Antibody replacements against a YCII-related domain

The target is a bacterial YCII-related domain-containing protein, or possibly one domain of it.

Target sequence: MKEYLLLFRNLSGENNYILTPQDMAEDMPAWQSWIGNIAMQGKLISTQPIEYEGKIVSNQGINQCPDKTESNLLVAGYLICKADDLTEVEGWSKNCPILKYPHGSVEIRPIIPFPNN

Starting antibody Fv: VH: EVQLVESGAEVKKPGSSVKVSCKASGDFFRIYLFSWVRQAPGQGLEWMGGIVPFFGTANYAQKFQGRVTITADESTSTAYMELSSLRSEDTAVYYCARKLFFVPPESPELRGEEVWGQGTTVTVSS VL: QSALTQPASVSGSLGQSVTISCTGSSSDIKNLIYVSWYQQHPGKAPNLMIYDTNRASGVSNRFSGSKSGNTASLTISGLQAEDEADYYCSSYEKFIVIVFGGGTKLTVL

Modelled complex:
């Protein structure tokens, strides 16, 4: 099986998409259920929510993320899975809870494995 | 049938630590939420904290932050709770409980399959 | 100092109905999340009766759960002597953090 990275993106909290701890708990049942499909097949490797606030380090310096003067489409979480092919992961992703948000998306990236020997 | 078997009763002195174990039977250890719930004599239930072994880190009720450590050992299918700096008011029955954390949508009834251990009595006295 | 408030006690006569409430604080719990109800007899571990609004396996249809916003109710109809116990509600407070209500002692008259 190949490994895939899924990036869950949504609009930044300045546009009313900031979730409080209680709001995240209210979304939890849908995420638990959707991830449960992958987990019960033995295909779940890793997943975590990601805070919207962070920093961008570049050769231009260090900037806050999100930029508070702009709408930002940020990574709100990730999932790493194994699957037979990209089509299987696409099939799962169509029901991802992030898609209930008008600007929510799932980006699917095949992972290049490092050689162990 | 799935069972949770807790370690035996303990008598401890103030200032010491106690570590209670909870051995689970069955499959899918990594995707359960294992909770530790205590009950002092004549008192209500207190959720202390829990761990989903998949995530590897525990979550704690604010009251117990800094004194409780919850871990899981996948190789033995065992969850642990360690409470430090014991006081007489820590005298209680300590339950472990388990419920499926990742529940597929085609089997919603699995949310109702929660298992409790028999409870471990911890007595803190001089 | 629980974020979930239950009455300390309720009573009812054999064959009647009682309702036990569970209310989240508006500052800590805006909505109940996976509200659950537990029955506990003296000296025994709690037993799950209701998960959200569904009966757990093997639980009598005399037990029913409902919720609206930050308030849930457990209704026990056709009260029997064996229903005399302590009842606890629970909810997630935040990600993987659960809180119990203070408990309600049911007395069957």
């Amino acid at each position: 099986m190949k490994e895939y990275l899924l990036l869950f993106r949504n609009l930044s909290g300045e546009n009313n998409y900031i979730l409080t701890p209680q709001d995240m708990a209210e979304d939890m049942p849908a995420w638990q259920s959707w991830i449960g499909n992958i987990a019960m097949q033995g295909k779940l490797i890793s997943t975590q929510p990601i805070e919207y606030e962070g920093k961008i380090v570049s050769n231009q310096g260090i900037n806050q993320c999100p930029d508070k003067t702009e709408s930002n489409l940020l990574v709100a979480g990730y999932l790493i899975c194994k699957a037979d092919d990209l089509t299987e992961v696409e099939g799962w992703s169509k029901n991802c809870p992030i898609l209930k948000y008008p600007h929510g998306s799932v980006e699917i990236r095949p992972i290049i494995p490092f050689p162990n020997n | 049938e799935v069972q949770l078997v807790e370690s035996g009763a303990e008598v401890k002195k103030p200032g010491s630590s106690v570590k209670v174990s909870c051995k689970a039977s069955g499959d899918f250890f990594r995707i359960y939420l294992f909770s530790w719930v205590r009950q002092a004599p004549g008192q209500g239930l207190e959720w202390m904290g829990g761990i989903v072994p998949f995530f590897g880190t525990a979550n704690y009720a604010q009251k117990f932050q800094g004194r409780v450590t919850i871990t899981a050992d996948e190789s033995t299918s065992t969850a642990y709770m360690e409470l430090s700096s014991l006081r007489s008011e820590d005298t209680a029955v300590y339950y472990c409980a388990r419920k499926l954390f990742f529940v597929p949508p085609e089997s919603p009834e699995l949310r109702g399959e929660e298992v409790w251990g028999q409870g471990t009595t911890v007595t803190v006295s001089s | 100092q629980s974020a979930l408030t239950q009455p300390a006690s309720v009573s009812g006569s054999l064959g009647q109905s009682v309702t036990i409430s569970c209310t989240g604080s508006s500052s800590d719990i805006k909505n109940l999340i996976y509200v659950s109800w537990y029955q506990q007899h003296p000296g025994k571990a709690p037993n799950l009766m209701i998960y959200d609004t569904n009966r757990a396996s093997g639980v009598s249809n005399r037990f029913s759960g409902s919720k609206s916003g930050n308030t849930a109710s457990l209704t026990i109809s056709g009260l029997q002597a064996e229903d005399e116990a302590d009842y606890y509600c629970s909810s997630y407070e935040k990600f993987i953090v659960i809180v119990f209500g203070g408990g309600t002692k049911l007395t069957v008259l």

The site on the target combines a helical stretch from P21 to M40, the loop residue L44 and a strand from I45 to P49. At the start, the antibody's light chain covers the early helical residues, heavy CDR-H3 lies along the later ones, and heavy CDR-H2 meets the loop and strand.

Antibody residues are marked heavy or light, and numbering is sequential along each chain. Each mutant is built on and compared with the template, meaning the best design so far. Every structure and binding outcome here is computed, and none is measured.

1. Problem: Where does heavy I31L with light K94G stand relative to the starting template? Solution: Ahead, in predicted binding. Leucine at heavy 31 rests against target A39, where isoleucine only grazes A39 and M40. Glycine gives up the lysine's packing on target P21, while neighbouring light F95 gains target M24. Heavy F102 and P105 lose their packing on target Q32 and S33, respectively. A better hydrophobic fit may outweigh these losses, but neither replacement can be credited alone. Both are carried forward.

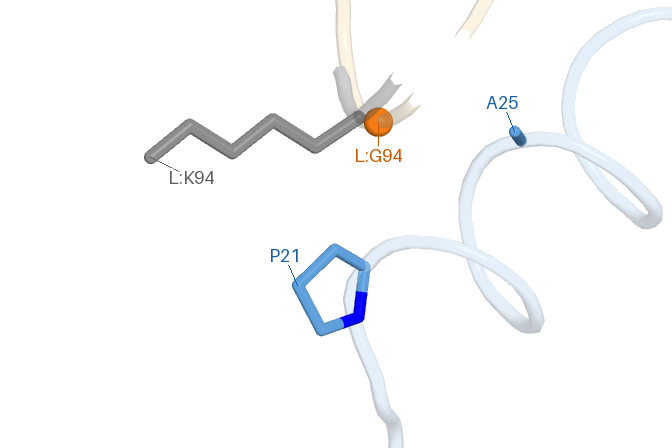
Light K94G near target P21 and A25, with the old side chain gray, the new one orange and target residues blue. These views use one predicted model apiece and draw its polar contacts as dashes; a bond that most other predictions lack is treated as absent in the text.

2. Problem: Is heavy F54W with light Y92I expected to enhance or reduce affinity? Solution: It is expected to reduce it greatly. In the template, heavy F54 lies across target L44 through T47, and light Y92 leans on target M28. The mutant cannot be placed reliably on the target. Tryptophan may be too bulky beside the strand, or isoleucine may fail to reach the methionine. The template stays.

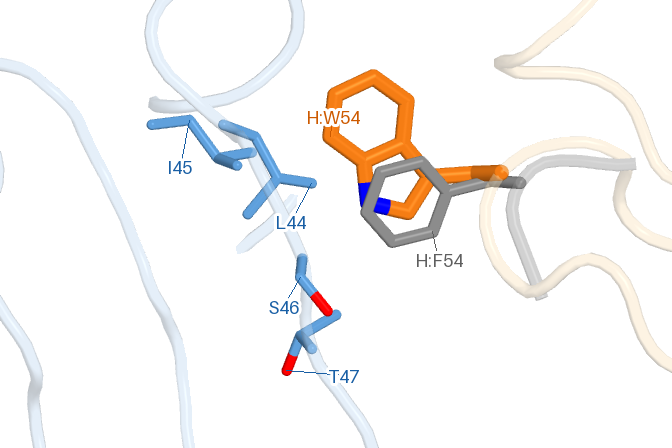
Heavy F54W with target L44, I45, S46 and T47.

3. Problem: Is heavy P105E with light E93A likely to harm binding? Solution: No, it is likely beneficial. Proline at heavy 105 only brushes target S33 and N37, whereas glutamate packs against both and hydrogen-bonds through its backbone to N37. Proline lacks a backbone NH, so replacing it may be what permits this bond. Light 93 remains at the fringe, near target P21 and A25, and its share of the gain is unknown. Both replacements join the template.

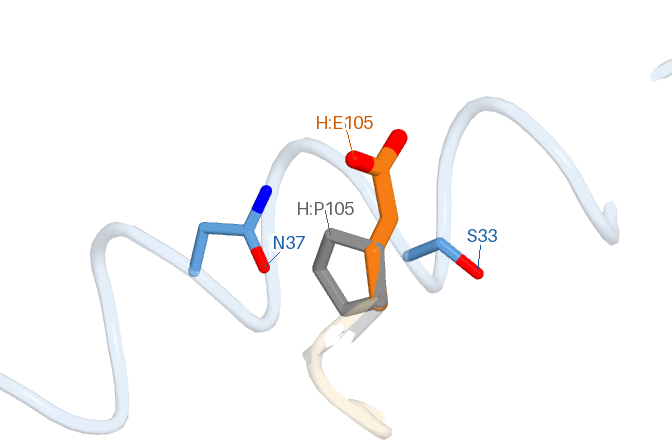
Heavy P105E with target S33 and N37.

4. Problem: How does heavy F54R with light Y34V compare with the template? Solution: It is predicted to fall far behind. The original rings cover target L44, I45 and S46 from heavy 54, and target P29 from light 34. No dependable binding arrangement emerges for the mutant. A long, charged arginine plausibly suits the leucine's surroundings poorly, though the valine may also contribute. Neither is kept.

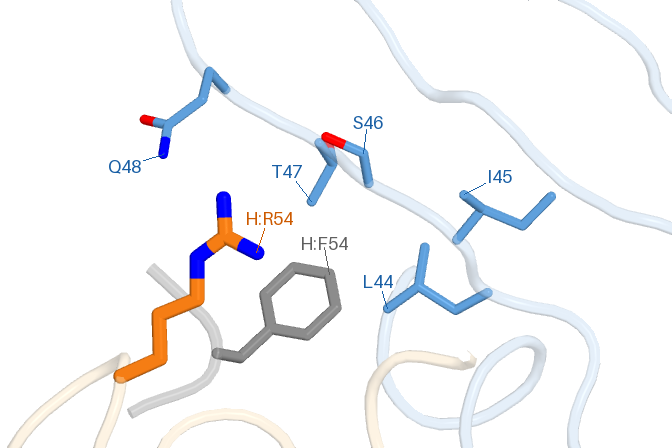
Heavy F54R with target L44 through Q48.

5. Problem: Should light D28H raise or lower affinity? Solution: It is expected to do neither. Aspartate and histidine both make only glancing contact with target Q22, which suggests that charge and shape matter little at this edge of CDR-L1. The template keeps aspartate.

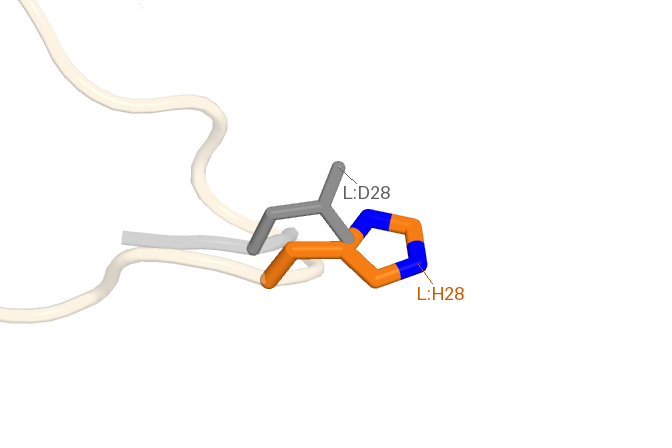
Light D28H, with no target residue close enough to be drawn.

6. Problem: Is light Y34R likely to be harmful to binding? Solution: No, it is likely neutral. Arginine lies against target P29 as tyrosine does. The hydrocarbon part of its side chain can probably stand in for the ring, so aromatic character seems unnecessary here. The template is unchanged.

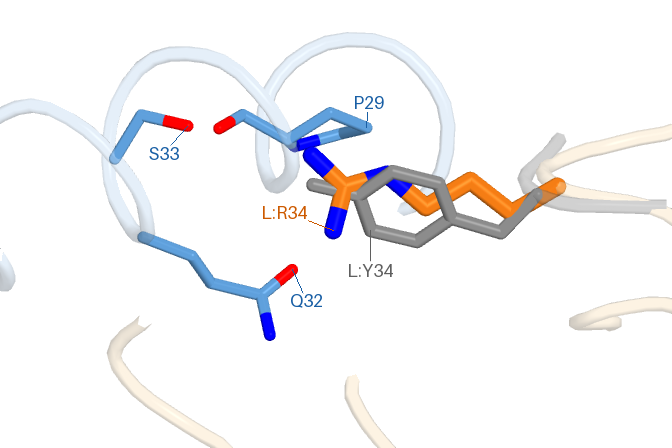
Light Y34R with target P29, Q32 and S33.

7. Problem: Where does light F95L stand against the template? Solution: About level, by prediction. Phenylalanine spans target M24, M28 and P49, while the smaller leucine holds only M28. That remaining hydrophobic contact appears to be enough, but with no clear gain, phenylalanine stays.

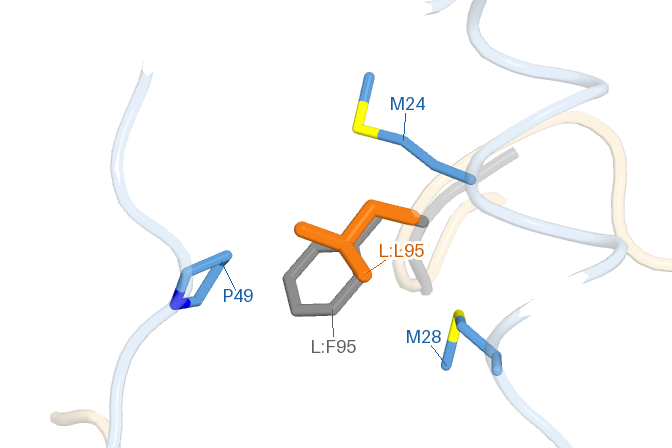
Light F95L with target M24, M28 and P49.

8. Problem: Is heavy R30W with heavy F101M expected to enhance or reduce affinity? Solution: It is expected to reduce it. Arginine at heavy 30 grazes target L44, whereas tryptophan finds no lasting contact. Methionine at heavy 101 preserves both the packing and the backbone hydrogen bond to target Q32. Elsewhere, the heavy F55 backbone gains a bond to target Q48, and heavy E105 trades packing on target S33 for a backbone bond. These contacts do not readily explain the decline. Both replacements are dropped.

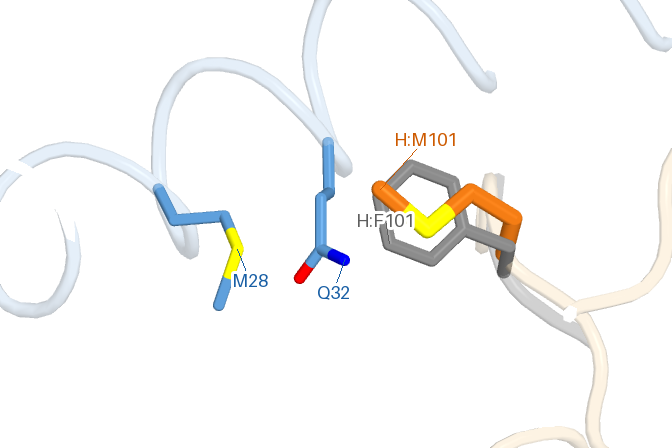
Heavy F101M with target M28 and Q32.

9. Problem: Is light I29W likely to hurt binding? Solution: No, it is likely neutral. Despite its size, tryptophan only skims target Q22, as isoleucine does, so the extra bulk seems to go unused. Heavy P104 picks up target G36 without evident benefit. The template keeps isoleucine.

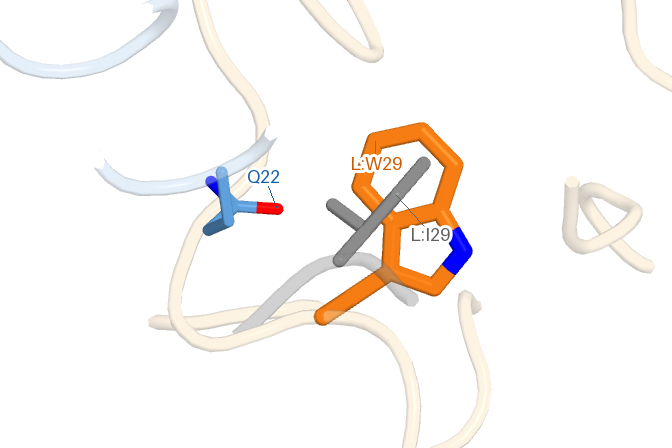
Light I29W with target Q22.

10. Problem: How does heavy P104G with light Y34N rank against the template? Solution: Roughly level in modelled binding. Glycine loosens the proline's hold on target N37 and M40, and asparagine merely brushes target P29 and Q32. Meanwhile, heavy F55 gains a backbone hydrogen bond to target Q48, and heavy F102 settles against target Q32. These gains may offset the lost packing. Neither replacement is adopted.

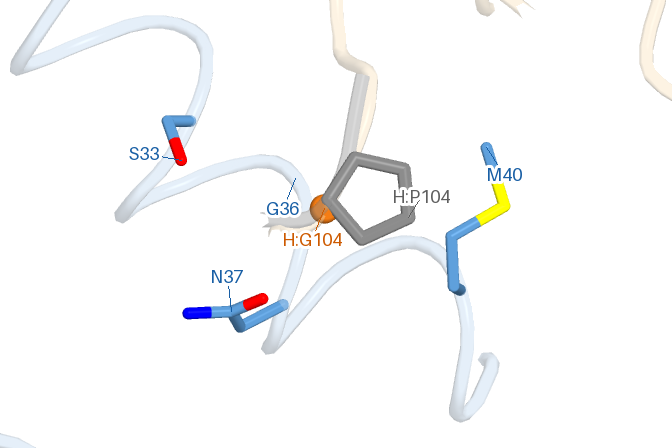
Heavy P104G with target S33, G36, N37 and M40.

11. Problem: Should heavy F102Q with light Y34L strengthen or weaken binding? Solution: It is expected to weaken it sharply. In the template, heavy F102 sits against target I35 and L44, and light Y34 against target P29. The mutant's placement is uncertain. Since light 34 has already tolerated arginine and asparagine, the likelier cause is a polar glutamine facing the hydrophobic patch that heavy F102 covers. The template stands.

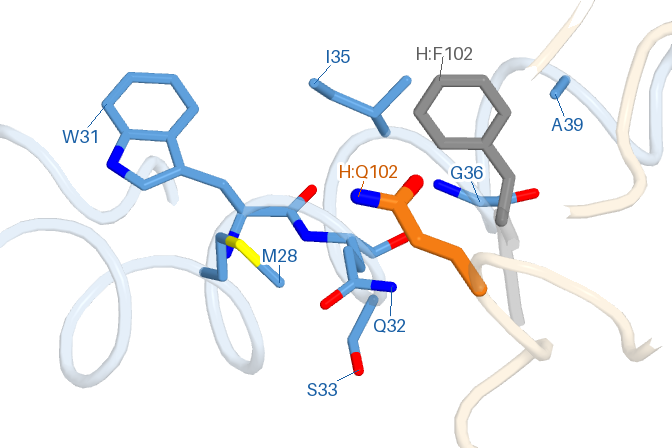
Heavy F102Q laid onto the template's pose, with nearby target residues including W31, Q32, I35 and A39.

12. Problem: Is heavy E105N likely to harm binding? Solution: No, it is likely neutral. Asparagine keeps the backbone hydrogen bond to target N37 and exchanges glutamate's packing for a hydrogen bond to target S33. The heavy F55 backbone also bonds to target Q48. Negative charge therefore seems dispensable at heavy 105, and the shared backbone bond may matter more. Glutamate stays.

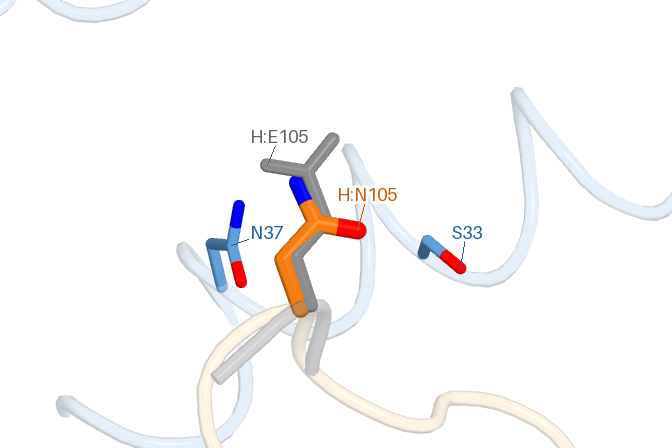
Heavy E105N with target S33 and N37.

13. Problem: Where does heavy P104D with light A93D stand relative to the template? Solution: Far behind, by prediction. The template's heavy P104 rests on target N37 and M40, and light A93 lies loosely by target P21 and A25. The mutant yields no trustworthy complex. Burying aspartate's charge beside methionine could be costly, and because light 93 carries an acid in the starting design, suspicion falls more on heavy 104. The two are not tested apart, and neither is kept.

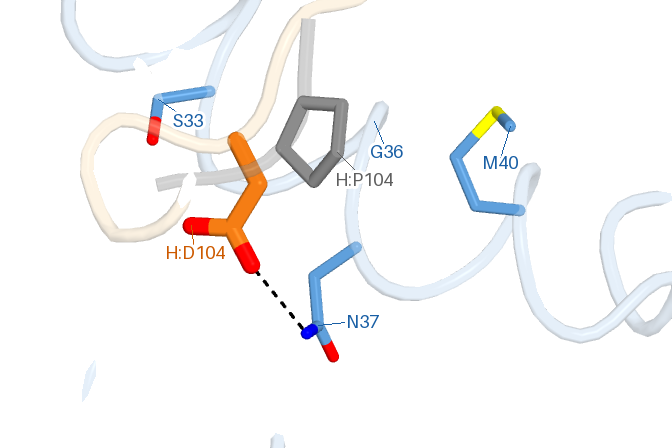
Heavy P104D with target S33, G36, N37 and M40.

14. Problem: Is heavy F102R expected to enhance or reduce affinity? Solution: It is expected to reduce it severely. With arginine replacing the ring that covers target I35 and L44, the antibody has no convincing position on the target. This single replacement isolates heavy 102 as sensitive, probably because those nonpolar side chains cannot compensate a charged group for the water it sheds. Phenylalanine remains.

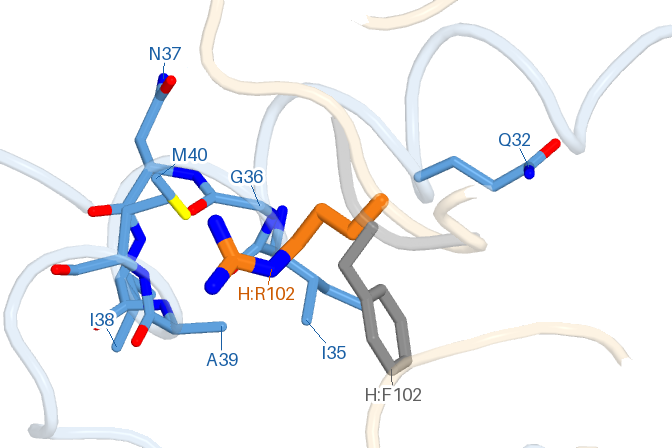
Heavy F102R laid onto the template's pose, with target Q32 and I35 through M40.

15. Problem: Is heavy V103Y with light I33Y likely to damage binding? Solution: No, it is likely neutral. Where valine makes little contact, heavy Y103 packs against target Q32 and S33 and hydrogen-bonds to the target P29 backbone. Light Y33 shifts its packing from target P29 to Q22, keeps A25 and E26, and bonds to E26. Heavy F28 and L100 also reach target M40. However, light N31 loses its bond to target E26, and heavy E105 its packing on target S33, so gains and losses may cancel. The template is unchanged.

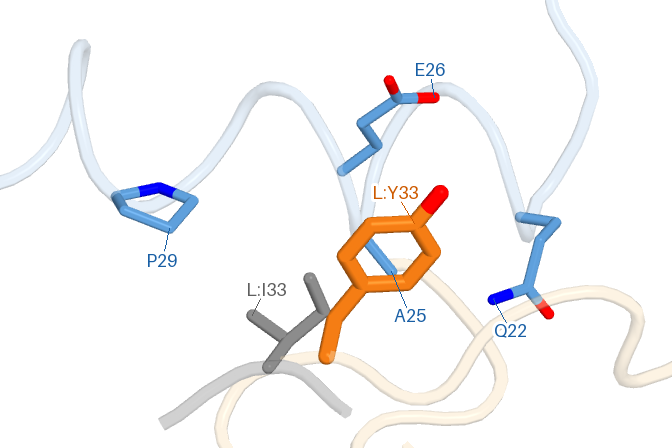
Light I33Y with target Q22, A25, E26 and P29.

16. Problem: How does heavy F54L compare with the template? Solution: It is predicted to come out ahead. Leucine keeps target L44 but releases I45 and S46. Around it, heavy R30 hydrogen-bonds to the target I45 backbone, the heavy F55 backbone bonds to target Q48, and heavy F102 gains target Q32, although heavy E105 slips off target S33. A smaller hydrophobic side chain may let its neighbours settle against the strand, which also fits the poor results of the mutants carrying tryptophan or arginine here. Leucine enters the template.

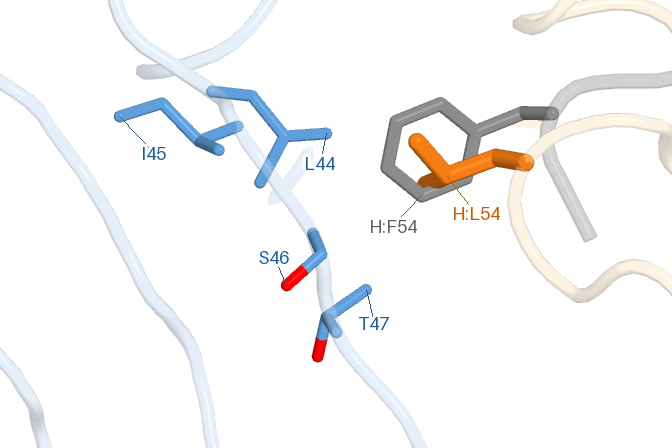
Heavy F54L with target L44, I45, S46 and T47.

17. Problem: Should heavy L31A with heavy F102T raise or lower affinity? Solution: It is expected to lower it greatly. Alanine no longer reaches target A39, and threonine meets target G36 in place of Q32 and I35. Heavy E105 loses its backbone bond to target N37, while light Y34 gains target M28. Both shorter side chains probably leave hydrophobic surface uncovered, though their effects cannot be separated. Neither is carried forward.

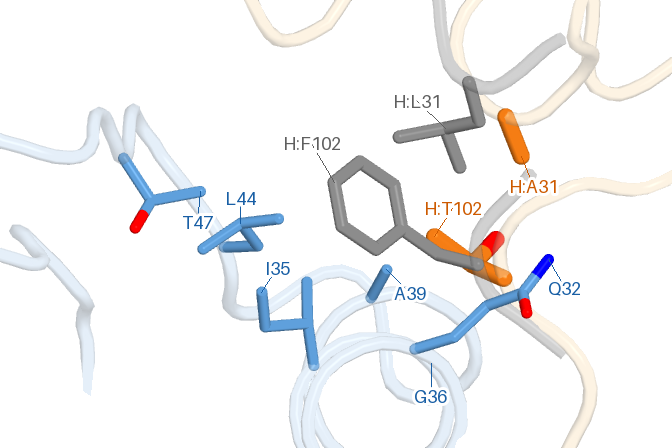
Heavy F102T and heavy L31A with target Q32, I35, G36, A39, L44 and T47.

The best design overall is mutant 16, which carries heavy I31L, F54L and P105E with light E93A and K94G. It is predicted to bind far better than the start, and its interface is modelled with confidence.

Final sequence: VH: EVQLVESGAEVKKPGSSVKVSCKASGDFFRLYLFSWVRQAPGQGLEWMGGIVPLFGTANYAQKFQGRVTITADESTSTAYMELSSLRSEDTAVYYCARKLFFVPEESPELRGEEVWGQGTTVTVSS VL: QSALTQPASVSGSLGQSVTISCTGSSSDIKNLIYVSWYQQHPGKAPNLMIYDTNRASGVSNRFSGSKSGNTASLTISGLQAEDEADYYCSSYAGFIVIVFGGGTKLTVL

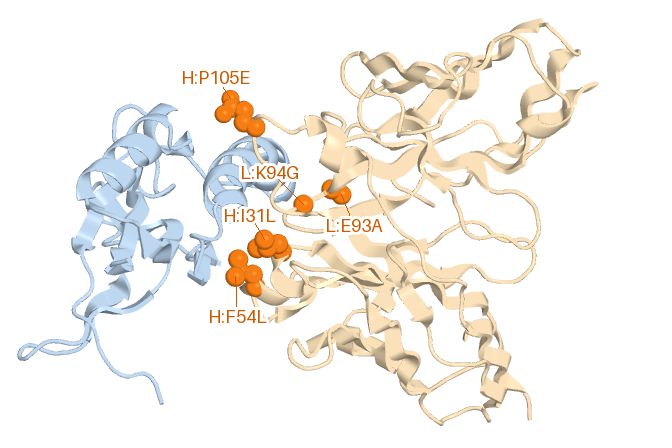
The final complex, with the target pale blue, the antibody pale orange and side chains that differ from the start as orange spheres.

What does this target want from a binder? On the heavy chain, the predictions favor phenylalanine at 102 against target Q32 and I35, and a compact hydrophobic leucine at 54 against target L44. Beside that leucine, heavy R30 and F55 supply hydrogen bonds to the loop and strand, while heavy F101 holds target M28 and Q32. Heavy 105 can be glutamate or asparagine, both of which offer a backbone bond to target N37. Leucine at heavy 31, against target A39, and small residues at light 93 and 94 are also favored, though only as parts of paired replacements.

On the light chain, K30, N31 and I33 cover the target helix from Q22 to P29, and Y92 and F95 meet target M28. The predictions allow some latitude here: light 95 accepts leucine, light 34 accepts arginine, and the replacements at light 28 and 29 change little.

The predictions disfavor arginine at heavy 102 most clearly. On the evidence of pairs, they also argue against glutamine or threonine there, tryptophan or arginine at heavy 54, aspartate at heavy 104, and heavy R30W combined with F101M. Overall, they favor well-fitted hydrophobic side chains and backbone hydrogen bonds over added bulk.